HopPmaJ is a bacterial type III effector and the target of the 72-residue minibinder described here. The site is a mostly helical surface with an adjoining loop, where hydrophobic side chains lie among polar and charged ones. All structures and binding outcomes below come from computation, and none from experiment.

Target sequence: MNIAEAVRIHLASLQGGHSSFDDTLALIDQHFEFQPTGFNNGPLRNDAGENNGSCRVFALGQYCNLNEADTLQLFAQHYQQVLGDPAGDSHGNIRQFISTGWSGIRFDGQPLRPRNETQS

Starting binder sequence: SIDEEFDELYEAMLELIEEAESLGIPVEQYRINAKTIAENFPKAGPEEKKEIKRMLELLYAELESEVEDVLS

The two are predicted to dock like this:
């Protein structure tokens, strides 16, 4: 199953309440080798090894050319926590991405490498 | 104004929720999230109001996509 189809199925499962953030991480690990990579999210700086969950999700969203709404769904219960506390300061990368979206995301390198490269 | 834009978006969101419910889409979480966002908006400073309005825009876009999928 290609990654685009897997992501579509996963998003539908998230919308149905049958999946969690751990399932997003498992999907990414199934299809990619992850390299901890520094990135900016608007004014928010994440060094390599920090916020690896956000690093993975934003990298997957870029790889699959997801819009901002679909990318936020990949954070699952963590995104729901932000929506339940709009004025809070938890989950800084999620809150920042709501504000600046894709225009603010810049990686220092390549966080995700497709696993089919390691088999060939 | 941002206050007027938010009020118009919130009214549109409530109408979209009613449409989605009539189509059989589960809306309880959307209703809760929209209400929570709307309760926080007037309490927020000017910079935070932009972020909170953006949360409602993204919530609207998500539900609109679900409605479109059902109708297609």
């Amino acid at each position: 199953m290609n990654i685009a189809e897997a992501v579509r199925i996963h998003l539908a499962s998230l919308q149905g309440g049958h999946s969690s953030f751990d399932d997003t991480l498992a999907l990414i690990d199934q299809h990619f080798e992850f390299q901890p990579t520094g990135f900016n999210n608007g004014p928010l700086r994440n060094d390599a090894g920090e916020n690896n969950g956000s690093c993975r999700v934003f990298a997957l969203g870029q790889y699959c050319n997801l819009n901002e709404a679909d990318t936020l769904q990949l954070f699952a219960q963590h995104y729901q926590q932000v929506l339940g506390d709009p004025a809070g300061d938890s989950h800084g990368n999620i809150r920042q991405f709501i504000s600046t979206g894709w225009s603010g995301i810049r990686f220092d390198g390549q966080p995700l490498r497709p696993r089919n490269e390691t088999q060939s | 104004s941002i206050d007027e834009e938010f009020d118009e978006l919130y009214e549109a969101m409530l109408e979209l929720i009613e449409e989605a419910e009539s189509l059989g889409i589960p809306v309880e979480q959307y209703r809760i999230n929209a209400k929570t966002i709307a309760e926080n908006f007037p309490k927020a400073g000017p910079e935070e109001k932009k972020e909170i309005k953006r949360m409602l825009e993204l919530l609207y876009a998500e539900l609109e996509s679900e409605v479109e999928d059902v109708l297609s």

Binder helix 2 lies along the target's Gln80, Leu83, Gly84 and Pro86, while helix 3 reaches from Pro86 and Ile98 past Glu68 and Gln73 to Gln15. Each step makes one swap in the incumbent, the best design so far, and is judged against it.

Leu59Lys, in helix 3, is predicted to be strongly deleterious. Leucine only grazes the target's Leu83, yet with lysine the binder cannot be placed reliably on the target. That leaves no trustworthy new contacts to explain the loss, and the starting design remains the incumbent.

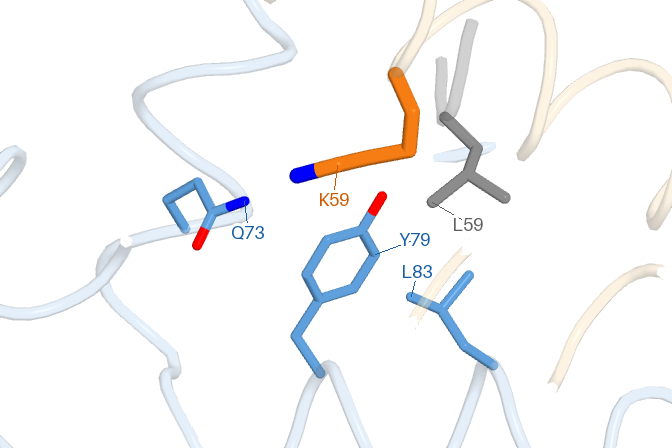
Leu59Lys near the target's Gln73, Tyr79 and Leu83, with the old side chain in gray, the new one in orange and target residues in blue. Dashes in these pictures mark polar contacts in a single prediction; only those that persist from model to model count as bonds in the text.

With Arg54His, also in helix 3, predicted affinity decreases sharply. Arginine forms a salt bridge with the target's Glu68 and rests against Ile98. Histidine still meets Ile98 and hydrogen-bonds to its backbone, but the salt bridge goes, as does the contact between binder Leu58 and target Leu72. New hydrogen bonds from binder Gln29 and Tyr30 to target Gln80 and Gln15, respectively, apparently cannot compensate. Arg54 stays.

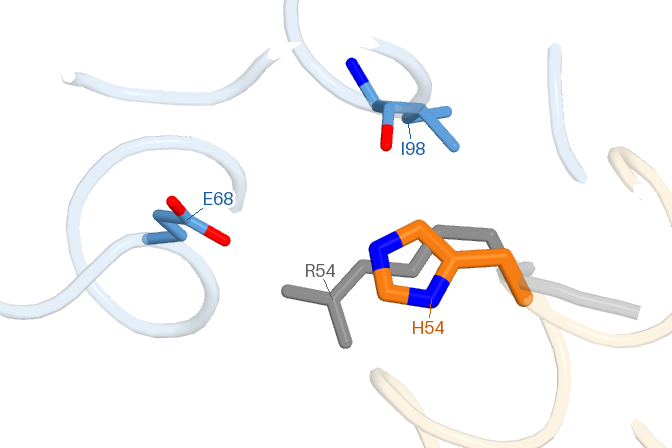
Arg54His beside the target's Glu68 and Ile98.

Leu59Tyr is predicted to destabilize the complex severely. Leucine's light touch on the target's Leu83 gives way to a model with no dependable binding arrangement. A rigid aromatic ring may be hard to accommodate here, though no contacts establish this. The swap is dropped.

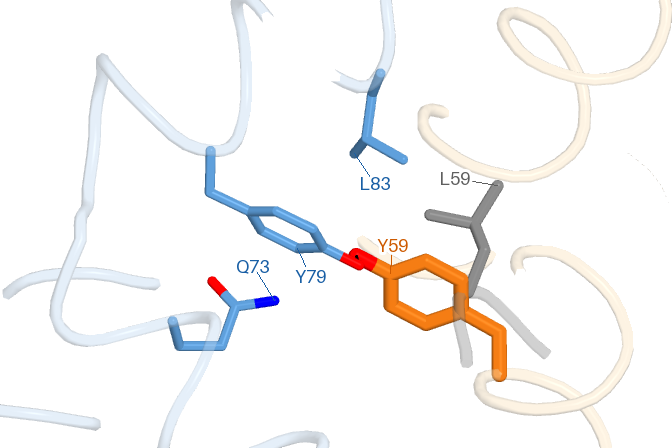
Leu59Tyr with the target's Gln73, Tyr79 and Leu83.

Glu62Gln, further along helix 3, is predicted to boost binding greatly. Both side chains lie against the target's Gln73 and hydrogen-bond to it, so the contacts alone do not explain the gain. Plausibly, a neutral amide costs less to withdraw from water than a carboxylate, and it can donate hydrogen bonds as well as accept them. This variant becomes the incumbent.

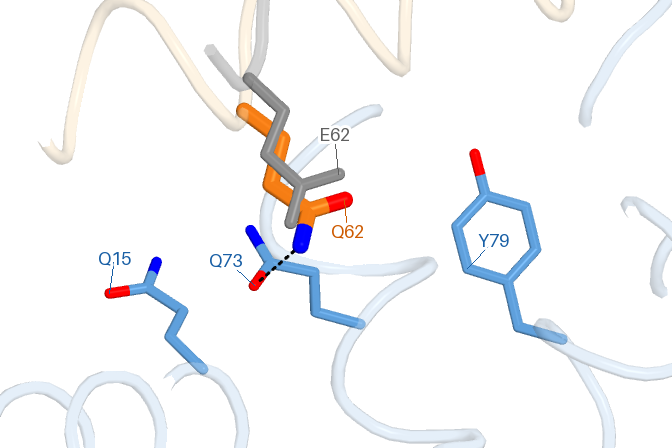
Glu62Gln among the target's Gln15, Gln73 and Tyr79.

In helix 2, Ile37Gln is predicted to be highly damaging. Isoleucine makes glancing contact with the target's Leu83 and Pro86, whereas glutamine hydrogen-bonds to the Leu83 backbone. One bond may not repay the cost of putting a polar group in these hydrophobic surroundings, and Ile37 is retained.

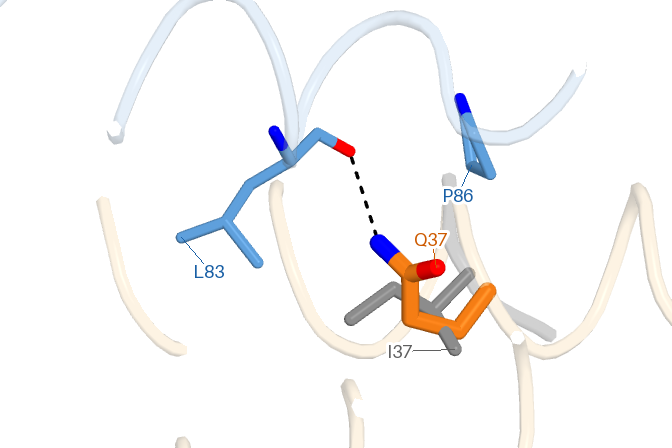
Ile37Gln next to the target's Leu83 and Pro86.

The helix 3 swap Ile52Leu is predicted to diminish binding markedly. Either isomer sits against the target's Pro86, but with leucine, binder Leu58 loses its contact with target Glu68. Moving the side chain's branch point may alter how the whole helix is seated. The incumbent keeps isoleucine.

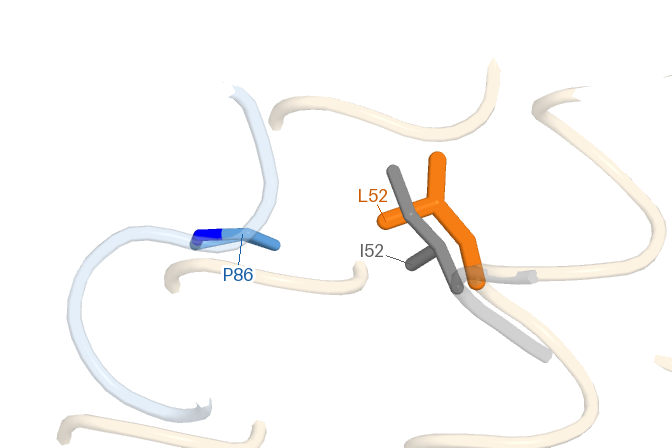
Ile52Leu and the target's Pro86.

Predicted affinity increases with Glu51Phe, one position earlier in the same helix. Glutamate scarcely reaches the target's Ile98 and Ser99, while phenylalanine packs against Arg95 and Ile98, and binder Met55 gains a contact with target Val82. The ring probably helps by covering the isoleucine and the nonpolar part of the arginine. Phe51 joins Gln62 in the incumbent.

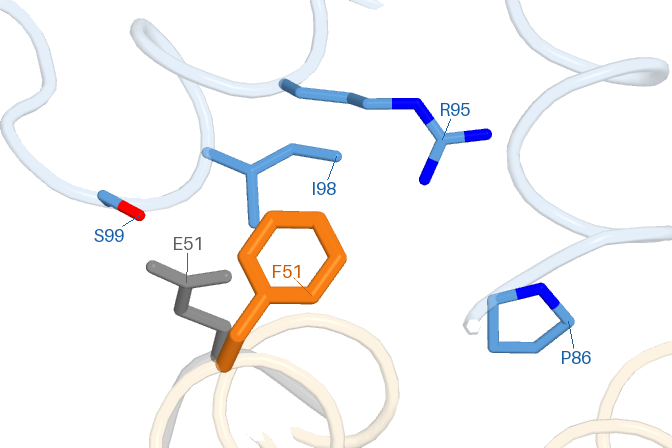
Glu51Phe with the target's Pro86, Arg95, Ile98 and Ser99.

Asn33Phe, in helix 2, is predicted to be neutral. Asparagine hydrogen-bonds to the target's Gln80 and leans on Leu83. Phenylalanine gives up the bond but spreads across Gln80, Leu83 and Gly84, so broader packing seems to offset the lost polar interaction. The swap is not carried forward.

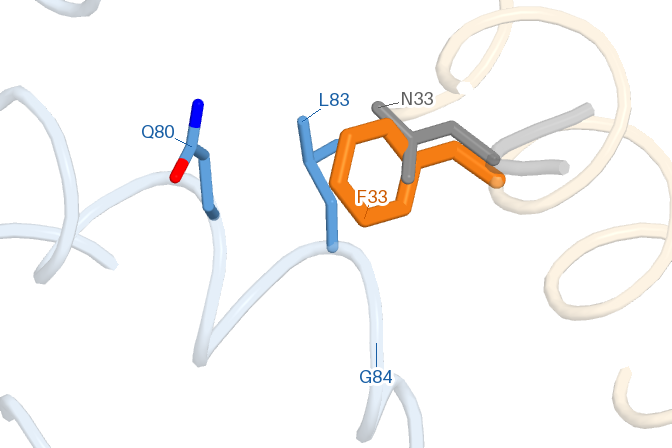
Asn33Phe alongside the target's Gln80, Leu83 and Gly84.

The next step, Met55Ile in helix 3, is predicted to destabilize the complex substantially. Methionine reaches the target's Val82, Leu83, Pro86 and Ile98. Isoleucine keeps only Pro86 and Ile98, and binder Leu58 parts from target Glu68. A shorter, branched side chain appears unable to span this hydrophobic patch, and methionine stays.

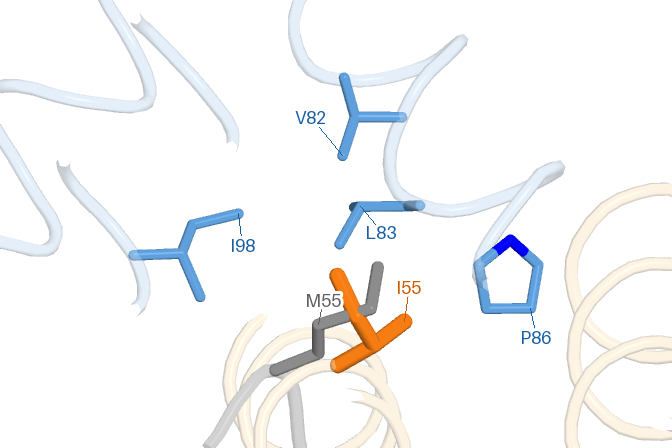
Met55Ile amid the target's Val82, Leu83, Pro86 and Ile98.

Ala61Gln leaves predicted affinity essentially unchanged. At this helix 3 position, alanine and glutamine alike just brush the target's Ala69. The longer side chain finds no new partner, and the incumbent stands.

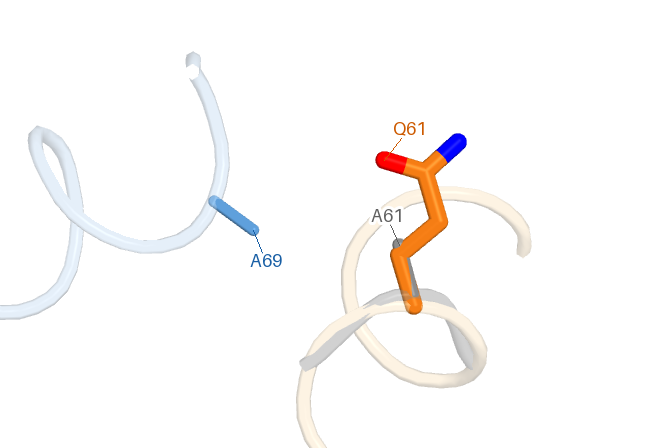
Ala61Gln near the target's Ala69.

Asn40Ile, in helix 2, is predicted to be tolerated. Both residues rest on Pro86 in the target's loop, which suggests that extra hydrophobicity adds little to a contact asparagine already makes. Asn40 is kept.

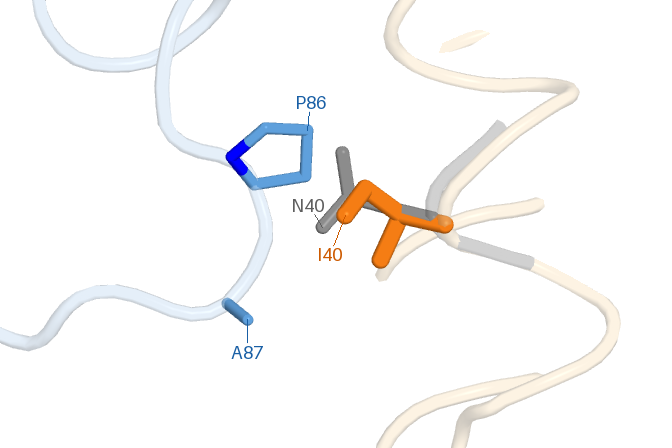
Asn40Ile beside the target's Pro86 and Ala87.

With Ile37Arg, predicted affinity decreases steeply. Isoleucine sits at the fringe of the target's Leu83 and Pro86, and the arginine variant yields no credible docked arrangement. Together with the glutamine result, this suggests that the position needs a nonpolar residue, perhaps partly to support the binder's own fold. The swap is discarded.

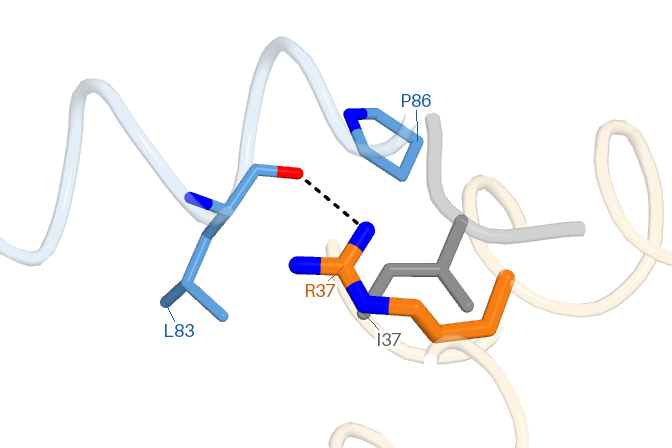
Ile37Arg with the target's Leu83 and Pro86.

Leu59Arg is predicted to be neutral. Where leucine skims the target's Leu83, arginine packs against Tyr79 and Leu83 and hydrogen-bonds to Gln73. Binder Gln29 also gains packing and a hydrogen bond with target Gln80, and binder Glu48 meets target Ala87, yet there is no net advantage and Leu59 stays. Arginine's reach and hydrogen-bonding head may let it fit where lysine and tyrosine do not. However, those swaps precede Gln62 and Phe51, so the background could matter too.

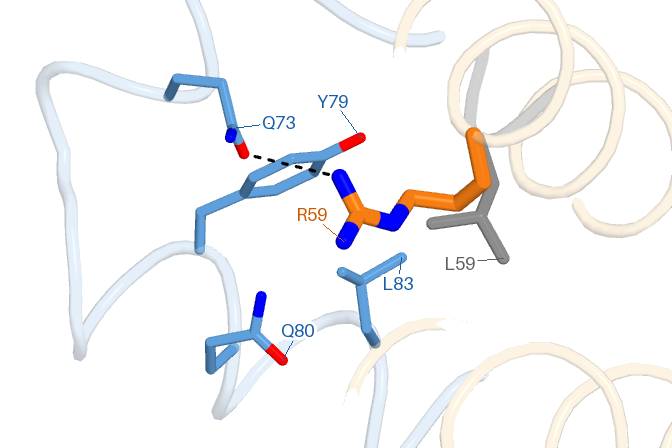
Leu59Arg among the target's Gln73, Tyr79, Gln80 and Leu83.

Toward the end of helix 3, Glu66Leu makes no appreciable difference to predicted affinity. Leucine lies against the target's Gln15 just as glutamate does, so the negative charge seems dispensable for this contact. The incumbent is unchanged.

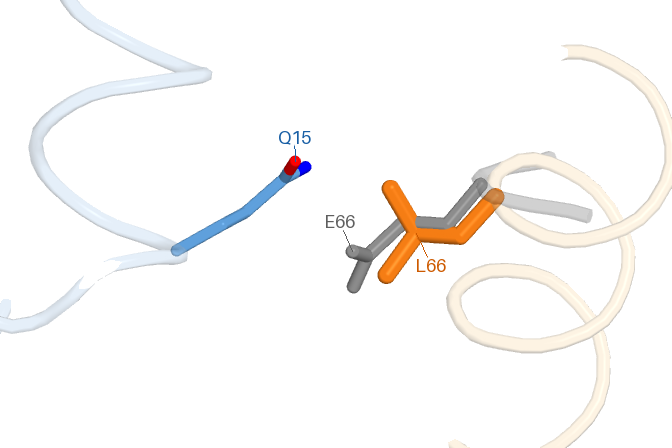
Glu66Leu next to the target's Gln15.

Met55Phe is predicted to be severely deleterious. Methionine fits among the target's Val82, Leu83, Pro86 and Ile98, but with phenylalanine the binder's placement becomes uncertain. Given the isoleucine result as well, hydrophobicity alone looks insufficient, and methionine's slim, flexible shape probably matters. Met55 remains.

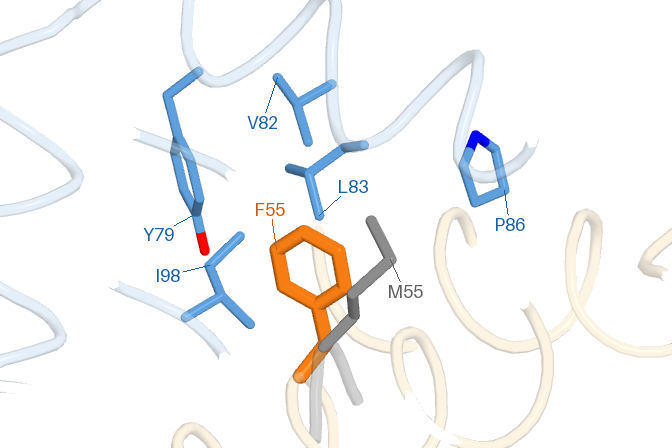
Met55Phe with the target's Tyr79, Val82, Leu83, Pro86 and Ile98.

Leu58Glu, in the middle of helix 3, is predicted to be tolerated. Leucine contacts the target's Glu68, Ala69, Leu72 and Ile98. Glutamate keeps the Leu72 packing and forms a hydrogen bond with the Ala69 backbone, while bringing its negative charge close to that of Glu68. The bond may balance the repulsion and the reduced packing. Leucine is retained.

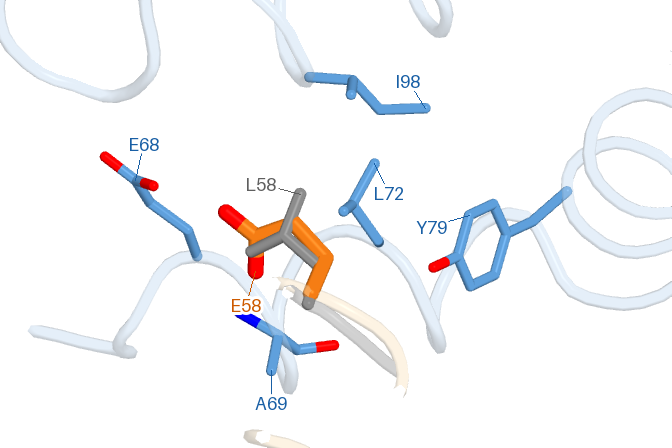
Leu58Glu amid the target's Glu68, Ala69, Leu72, Tyr79 and Ile98.

Predicted affinity holds steady with Pro26Glu, in a binder loop. Neither residue makes a persistent contact with the target, which is the likely reason that the added charge matters so little. The swap is not adopted.

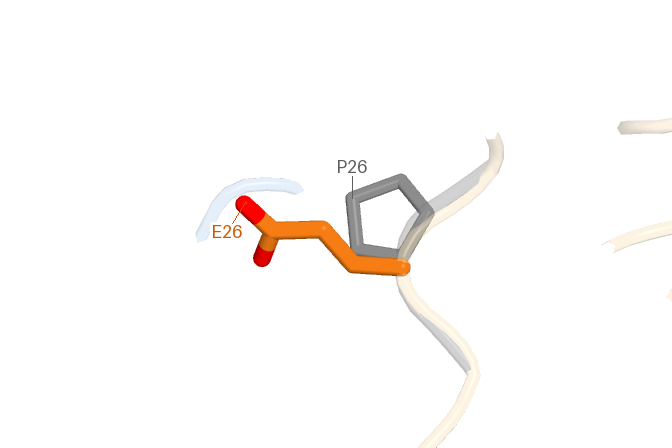
Pro26Glu, with no target residue near enough to be drawn.

Glu66Arg is predicted to be neutral. Arginine preserves glutamate's contact with the target's Gln15 and adds a hydrogen bond to it, while binder Glu48 picks up target Ala87. Acidic, nonpolar and basic residues fare alike here, as might be expected at an exposed edge where water competes for hydrogen bonds. Glu66 stays.

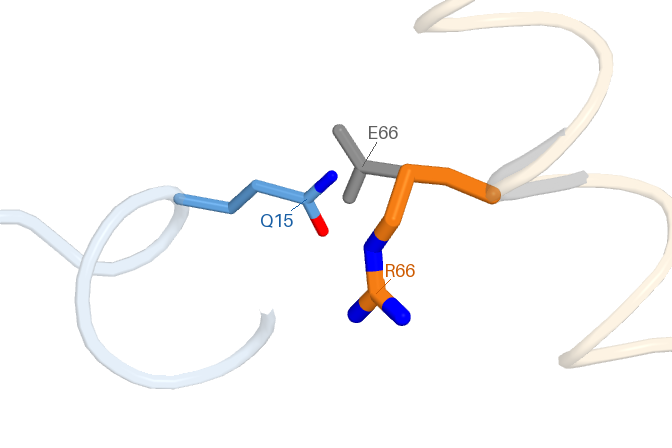
Glu66Arg and the target's Gln15.

Back in helix 2, Asn33Ser is predicted to be tolerated. Serine loses asparagine's hydrogen bond to the target's Gln80 but still touches Leu83. All three residues tried here share that Leu83 contact, and the bond appears optional. The incumbent keeps asparagine.

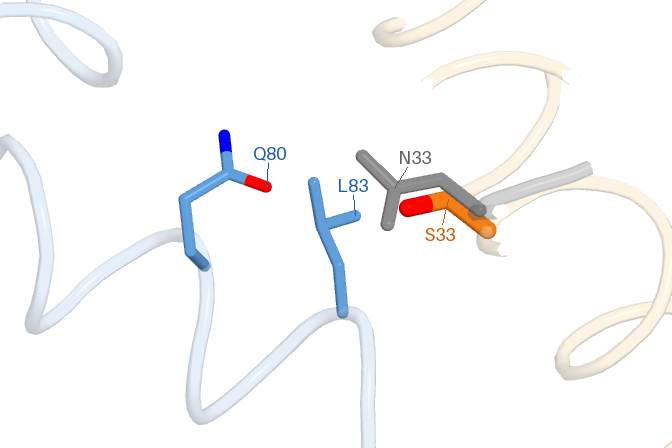
Asn33Ser beside the target's Gln80 and Leu83.

The best design overall is Glu51Phe/Glu62Gln. Its predicted affinity is far higher than that of the starting design, and its interface is modelled with confidence.

Final binder sequence: SIDEEFDELYEAMLELIEEAESLGIPVEQYRINAKTIAENFPKAGPEEKKFIKRMLELLYAQLESEVEDVLS

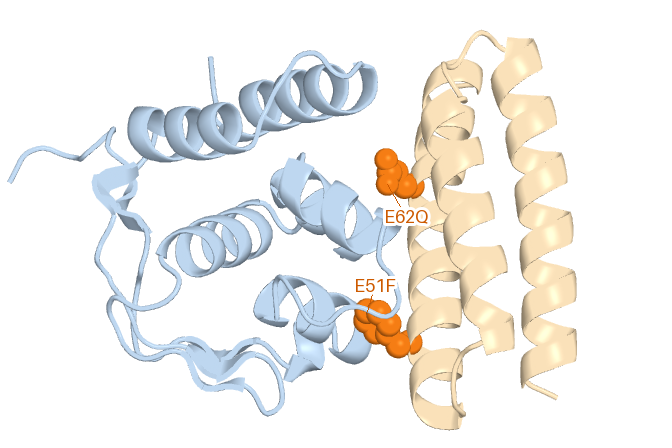
The whole final complex, with the target in pale blue, the binder in pale orange and the Glu51Phe/Glu62Gln side chains as orange spheres.

Against HopPmaJ, the predictions favor a closely fitted hydrophobic center, carried mainly by binder helix 3. They call for a flexible methionine at 55 across the target's Val82, Leu83, Pro86 and Ile98, isoleucine at 52 against target Pro86, and phenylalanine at 51 over target Arg95 and Ile98. The preferred polar partners are arginine at 54, paired with target Glu68, and neutral glutamine at 62, facing target Gln73. Binder Ile37 and Leu59 are worth keeping despite their slight contacts, although arginine is tolerated at 59 alongside Phe51 and Gln62.

The predictions disfavor isoleucine or phenylalanine at 55, leucine at 52, histidine at 54, polar or charged residues at 37, and glutamate at 51 or 62. Lysine and tyrosine at 59 are also disfavored, at least in the starting background. Binder positions 26, 33, 40, 58, 61 and 66 accept the swaps tried without gaining from them, so an added contact or hydrogen bond does not by itself raise predicted affinity.